Antibody design against the Gnk2-homologous domain of CRK21

The target is a Gnk2-homologous domain of cysteine-rich receptor-like protein kinase 21 from Arabidopsis thaliana. The site is a largely helical surface with an adjoining loop, where basic side chains lie among hydrophobic ones.

Target sequence: AEYIEYKYNTSFGQTNLTEFKSTWQALMDRVINKVDGSLYANSIQELGSFPFRSIYAIAQCNKDLTKLNCEKCLQHLRIDNRSCCRGIQVGYIARTSCFMRWDLQPF

Starting antibody Fv: VH: QVQLQQSGPRLVRPSQTLSLTCAISGDSITNSDYDWNWIRQSPSRGLEWLGYTLFFYSWYNDYAVSVKSRITVNPDTSRNQFTLQLNSVTPEDTALYYCARSDDDGTLDYWGQGTLVTVSS VL: QSALTQPASVSGSPGQSITISCTGTSSIVGSMDYVSWYQQHPDKAPKVLLYYVDKRPSGVSSRFSGSKSGNTASLTISGLQAEDQADYHCSSNPGYSFVVFGGGTKLTVL

Here is the predicted structure of the unmutated complex.
């Protein structure tokens, strides 16, 4: 077990599951691309049809990582999400060196 | 349109390695939206998922617990294909083998034509 | 045996509706919406009919519909036709395995 996950049981299996998942992936692309020398980023992505809400996300890496290794760690969390957390609307997933968290409310 | 074309030997002796190839046309093995799977089918066990390879910024694999110690699925980007290697086969590995593309939820939307592999002395 | 249980066979007459069940646990079916159905004619590869319990890919007849209640997913074929005679397989994506299949159901059209 190389990762720790936390997930909240919110509306799962709604008719917009495909839209949520694609929006989540677009959001993770955006937030990971915004990670720079500070090894932290946040971003927001609107859900067009899913009760007119936004997904809020942060990503952060340990300060010892290079930018490249931070990105690699965070991209791995997206694969980890497939195993635990597909379509979960509020969640947190972390590895020793990086984490990401998403929510339907600002945080 | 996506097509998956299988090739490989149909007879393998016990204790040897079963090796099959799946060539992809109409899509790329590096398409990060899809996983590239092997499935087998036998009268006694029905359909059985074996494993996949996936490109998503790096290569990832996942394998069924029942074969995890003996299986490897390898991509070949230059030929746009992927292979199944199953080591130390026994007659219980006799089956009709399929390759198939799936999304990340496990929906298998394109299948190869199937290769019947017999494991026998 | 399989983690998903299907009846071994079902039959119906042309024009009738039939339903094929696929039963597992809450972790495999009840709390998951990643249920798919496949049709397989003799000597052919399976073909996806439904995914996400009840969604049809482009080109699949509206005669095929899906539902889920508790730990059982169901495939319903309305207006049964001779070409519907085939094997039908359900599948799910539980966390411990990427895909698990049911044992399959042979549909005979009388």

All structures and outcomes here are predicted, and none is measured. Numbering is sequential along each chain. Antibody residues are marked heavy or light, and unmarked residues belong to the target.

Initially, heavy F56, Y57 and Y60 in CDR-H2 cover the helical stretch from Q75 to I79. Heavy D35 pairs with R82, heavy D104 with K21, and heavy D105 with K21 and R86, while light Y34 rests against L17 and R86. Each step modifies the incumbent, the best design so far, and is judged against it.

Heavy F56Q with light D33L, the first step, scores far below the starting design. The CDR-H2 phenylalanine had lain against R78 and I79, while the CDR-L1 aspartate only grazed F12 and G13. The variant cannot be placed reliably. Losing the ring is the likelier cause, though the changes are not separated.

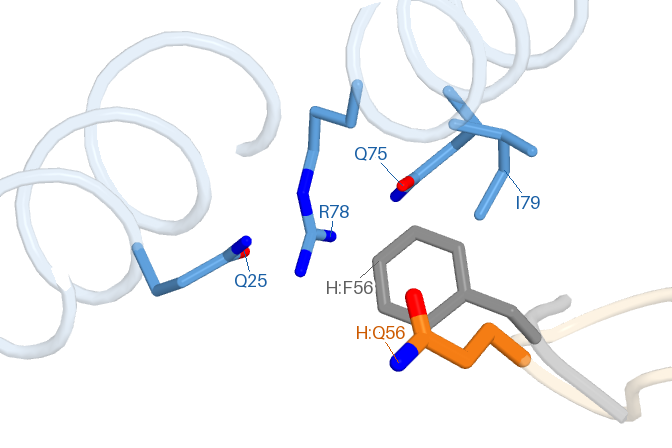
Heavy F56Q, with the old side chain gray, the new one orange, and target Q25, Q75, R78 and I79 blue. Dashes in these pictures mark polar contacts in a single prediction; the text counts only contacts that most of the models share.

With light G30R and S31R, the modelled interface improves, and both are kept. Neither CDR-L1 position had a steady contact. Now light R31 hydrogen-bonds to the S83 backbone and light R30 brushes Y6. The added reach plausibly outweighs a lost backbone bond from light N93 to R86.

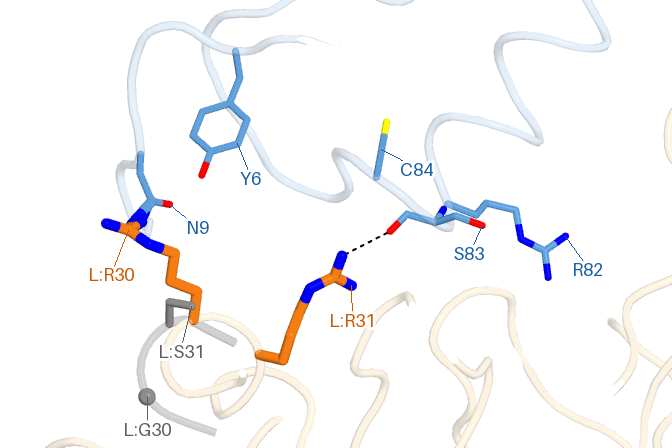
Light G30R and S31R near target Y6, N9 and S83, with the old binder overlaid on the new pose.

Heavy Y60F ranks lower and is dropped. Either ring lies against H76 and I79, so local contacts do not explain the result. Elsewhere, light R31 approaches the like-charged R86, a possible cost.

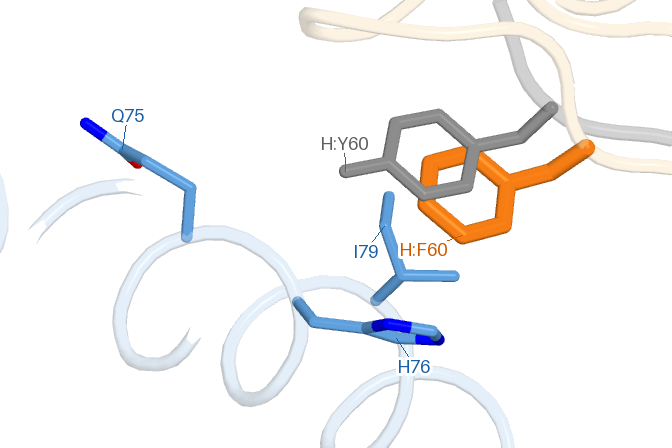
Heavy Y60F beside target Q75, H76 and I79.

Heavy S58F, heavy D104G and light N93Y together outperform the incumbent in silico and replace it. Heavy F58 reaches L68, E71 and K72, where serine had no lasting contact. In CDR-L3, light Y93 turns a glancing touch into packing against S83, C84 and R86, with a bond to the R86 backbone. The CDR-H3 glycine gives up salt bridges to K21 and R86. New aromatic packing seems to repay that loss, but no single change can be credited.

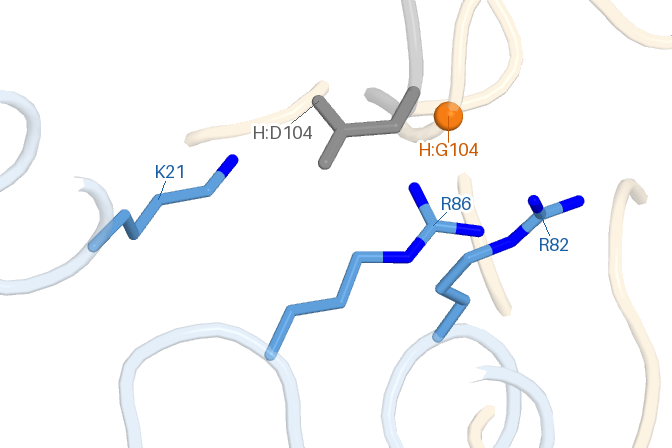
Heavy D104G with target K21, R82 and R86.

On heavy F56L alone, the modelled interface deteriorates sharply. Without the ring over R78 and I79, no dependable pose emerges. Hydrophobicity is apparently insufficient, and a flat face may suit the arginine and isoleucine better than a branched chain.

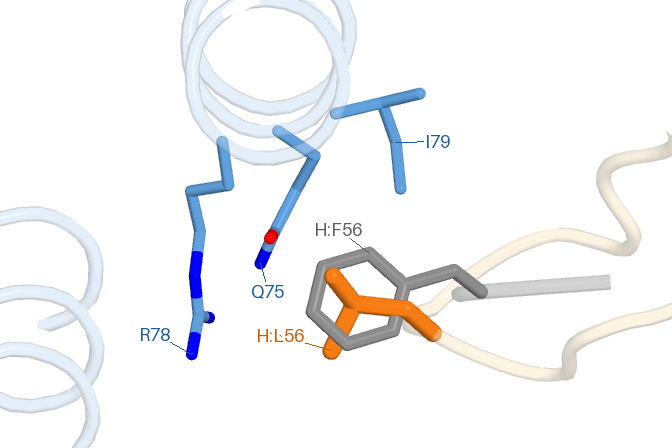
Heavy F56L beside target Q75, R78 and I79.

Light Y52E, K55N and F98D score about level with the incumbent, which stays. CDR-L2 loses a hydrogen bond to K21 and a faint touch on Q14, and light position 98 lets go of R82 and R86. These contacts may be dispensable, or offset by new ones from light R30 and R31.

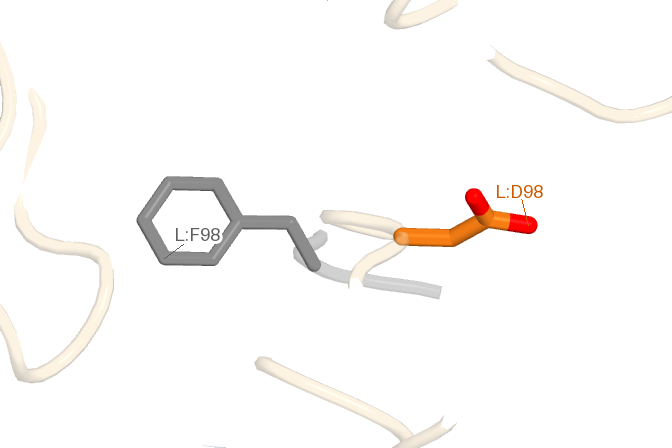
Light F98D, with the old binder overlaid on the new pose and no target residue near enough to draw.

Light S97H is inferior by the score. Where the CDR-L3 serine skimmed S83, histidine packs and hydrogen-bonds with both I79 and S83. However, the pose shifts, bringing heavy D62 and K68 near E2. Extra local contacts may come at the expense of the overall fit.

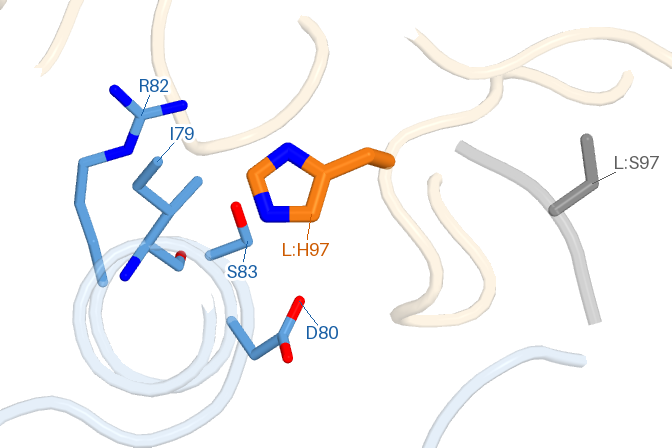
Light S97H near target I79, D80, R82 and S83, with the old binder overlaid on the new pose.

Heavy Y60Q underperforms in silico. The tyrosine had bonded to the K72 and H76 backbones and covered Q75, H76 and I79. Glutamine retains only H76 and I79, and heavy F58 slips off E71, suggesting that a ring seats this loop better.

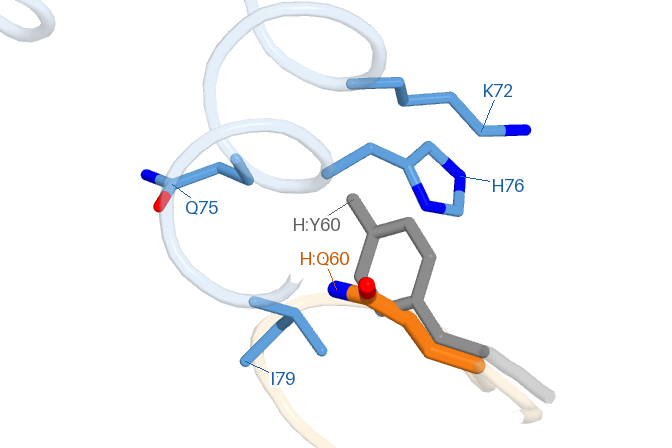
Heavy Y60Q with target K72, Q75, H76 and I79.

Heavy Y57K with light Y34F and F98Y scores below the incumbent. The lysine turns a hydrogen bond with D29 into a salt bridge but sits near the positive R78. Light F34 leaves L17 and R86, light Y98 only grazes R82, and the pose moves. Any of these could contribute.

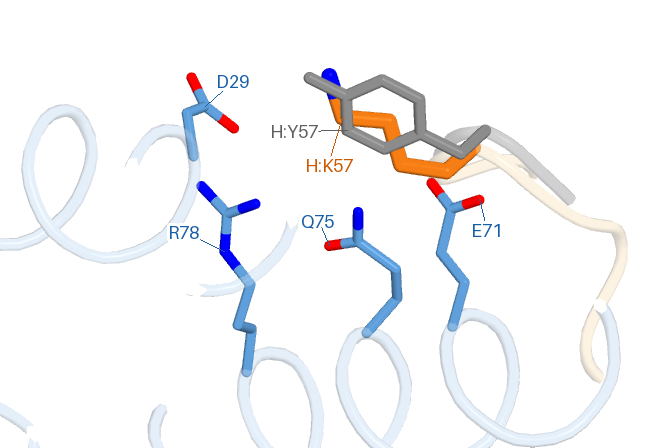
Heavy Y57K among target D29, E71, Q75 and R78.

Heavy F56Q with heavy Y60S ranks far lower. Small or flexible polar groups replace rings that covered the helix around I79, and the complex is no longer modelled with confidence. This fits the earlier losses at heavy position 56.

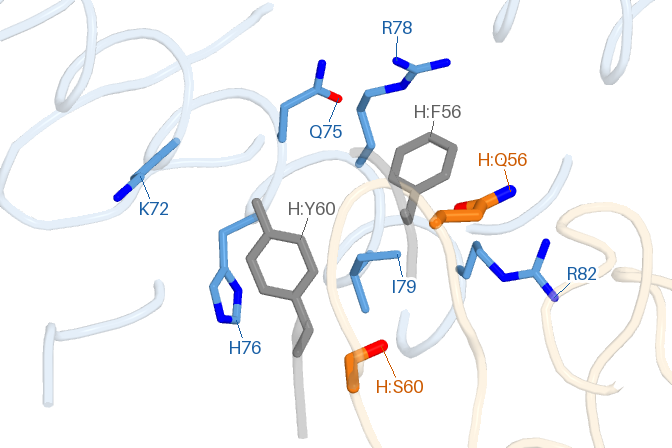
Heavy F56Q and Y60S near target Q75, H76, R78 and I79.

Heavy Y60F, tried again on the present incumbent, is superior by the score and is carried forward. Removing the hydroxyl costs the backbone bonds, but the ring lies along K72, Q75, H76 and I79. Light Y93 also gains bonds to the C84 and C85 backbones, and light Y96 to that of S83. The same change ranked lower earlier, so context matters, perhaps through the neighbouring heavy F58.

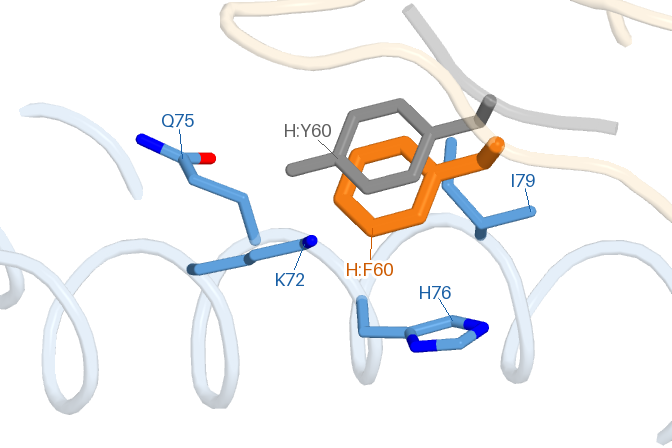
Heavy Y60F with target K72, Q75, H76 and I79.

The reversions heavy F58S, heavy F60Y and light R31S underperform in silico. Heavy S58 abandons the patch around L68 and E71, heavy Y60 regains a backbone bond but covers less helix, and light S31 loses the arginine's bond to Y8. This supports the incumbent's residues as a group.

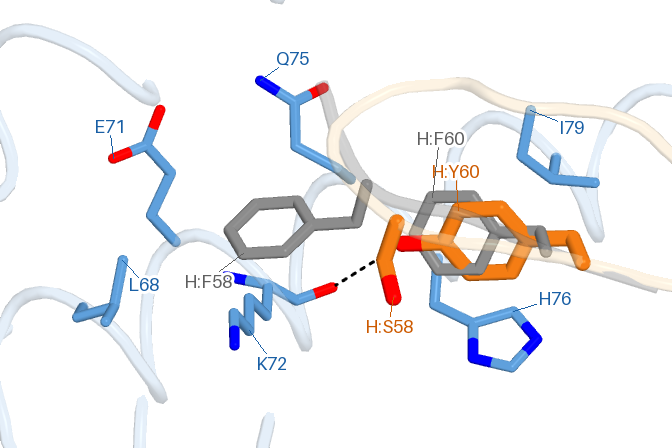
Heavy F58S and F60Y along target L68, E71, K72, H76 and I79.

With heavy D35E and G104Q, the modelled interface deteriorates greatly. The CDR-H1 glutamate still pairs with R82, and the glutamine adds contact with R82 and R86. Yet heavy Y52 loses its hold on R82, and heavy D62 its bond to S83. Larger side chains may crowd the space around R82.

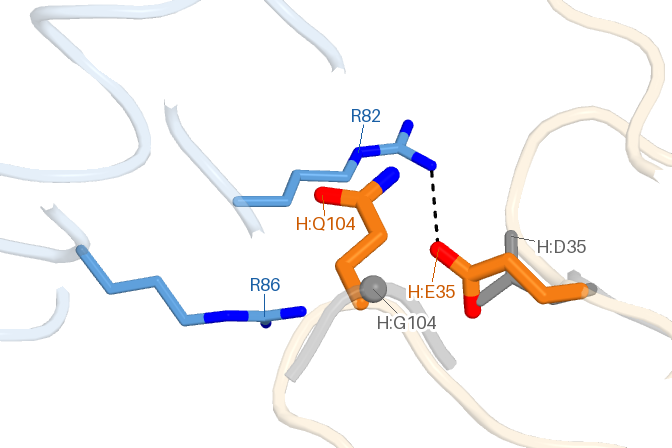
Heavy D35E and G104Q beside target R82 and R86.

Heavy F60E with light Y96Q scores far below the incumbent. No trustworthy pose remains. Light Y96 had bonded to S83 through its backbone, whereas heavy F60 packed along the helix, so placing a charge near I79 is a plausible but unisolated cause.

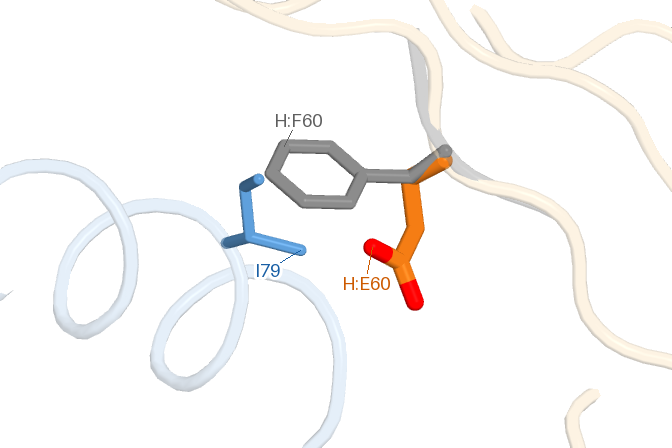
Heavy F60E near target I79, with the old binder overlaid on the new pose.

Heavy Y57K alone ranks about the same and is not adopted. It gains the D29 salt bridge but loses packing on Q75 and approaches R78, effects that may cancel. The earlier decline with this lysine therefore may owe more to its light-chain companions, although the background differs.

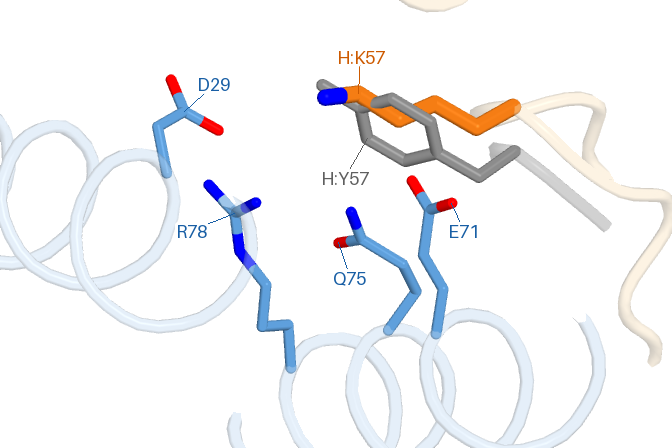
Heavy Y57K with target D29, E71, Q75 and R78.

Heavy Y52M with light R31K and G95Q is markedly inferior by the score. The CDR-H2 tyrosine had both packed against and hydrogen-bonded to R82, which methionine hardly reaches. Light K31 trades Y8 for the S83 backbone, close to the positive R86. Light Q95 gains bonds to Y6 and Y8, while light Y93 loses some loop contact. Disturbance around R82 is again a reasonable suspect.

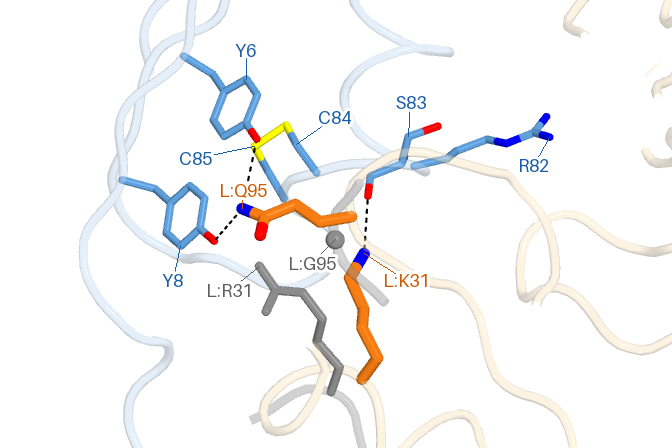
Light R31K and G95Q near target Y6, Y8, S83 and C84.

Light Y93D roughly ties with the incumbent and is left out. Broad contact with the stretch from S83 to R86 gives way to packing and a salt bridge on R86 alone. Charge pairing can apparently stand in for the ring here.

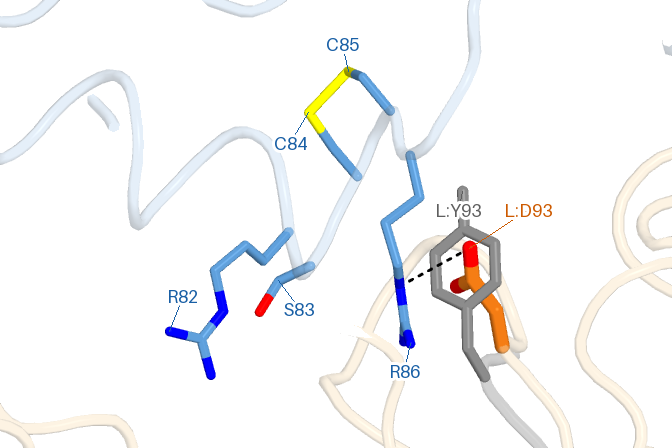
Light Y93D beside target R82, S83, C84, C85 and R86.

The best design carries heavy S58F, Y60F and D104G with light G30R, S31R and N93Y. It ranks far higher than the start, and its interface is confidently predicted.

Final sequence: VH: QVQLQQSGPRLVRPSQTLSLTCAISGDSITNSDYDWNWIRQSPSRGLEWLGYTLFFYFWFNDYAVSVKSRITVNPDTSRNQFTLQLNSVTPEDTALYYCARSDGDGTLDYWGQGTLVTVSS VL: QSALTQPASVSGSPGQSITISCTGTSSIVRRMDYVSWYQQHPDKAPKVLLYYVDKRPSGVSSRFSGSKSGNTASLTISGLQAEDQADYHCSSYPGYSFVVFGGGTKLTVL

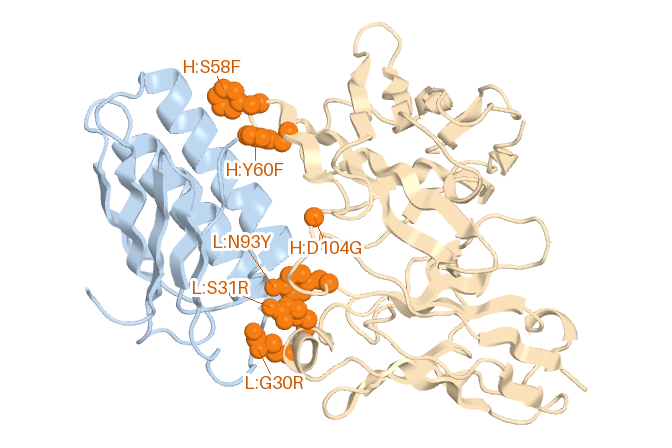
The final complex, with the target pale blue, the binder pale orange, and side chains that differ from the start as orange spheres.

The predictions favor an aromatic CDR-H2 face along the target from L68 to I79, with phenylalanine at heavy 56, 58 and 60. Heavy F56 looks least replaceable, while the advantage of phenylalanine over tyrosine at heavy 60 depends on its surroundings. They also favor holding R82 with the short acid heavy D35 and the ring of heavy Y52, with glycine at heavy 104 and heavy D105 paired to K21. On the light chain, the preferred pattern is arginines at 30 and 31 reaching toward target Y8, tyrosine at 34, and tyrosine or aspartate at 93 facing target R86. The things to avoid are non-aromatic replacements at heavy 56 and 60, added bulk around R82, and extra contacts that shift the pose.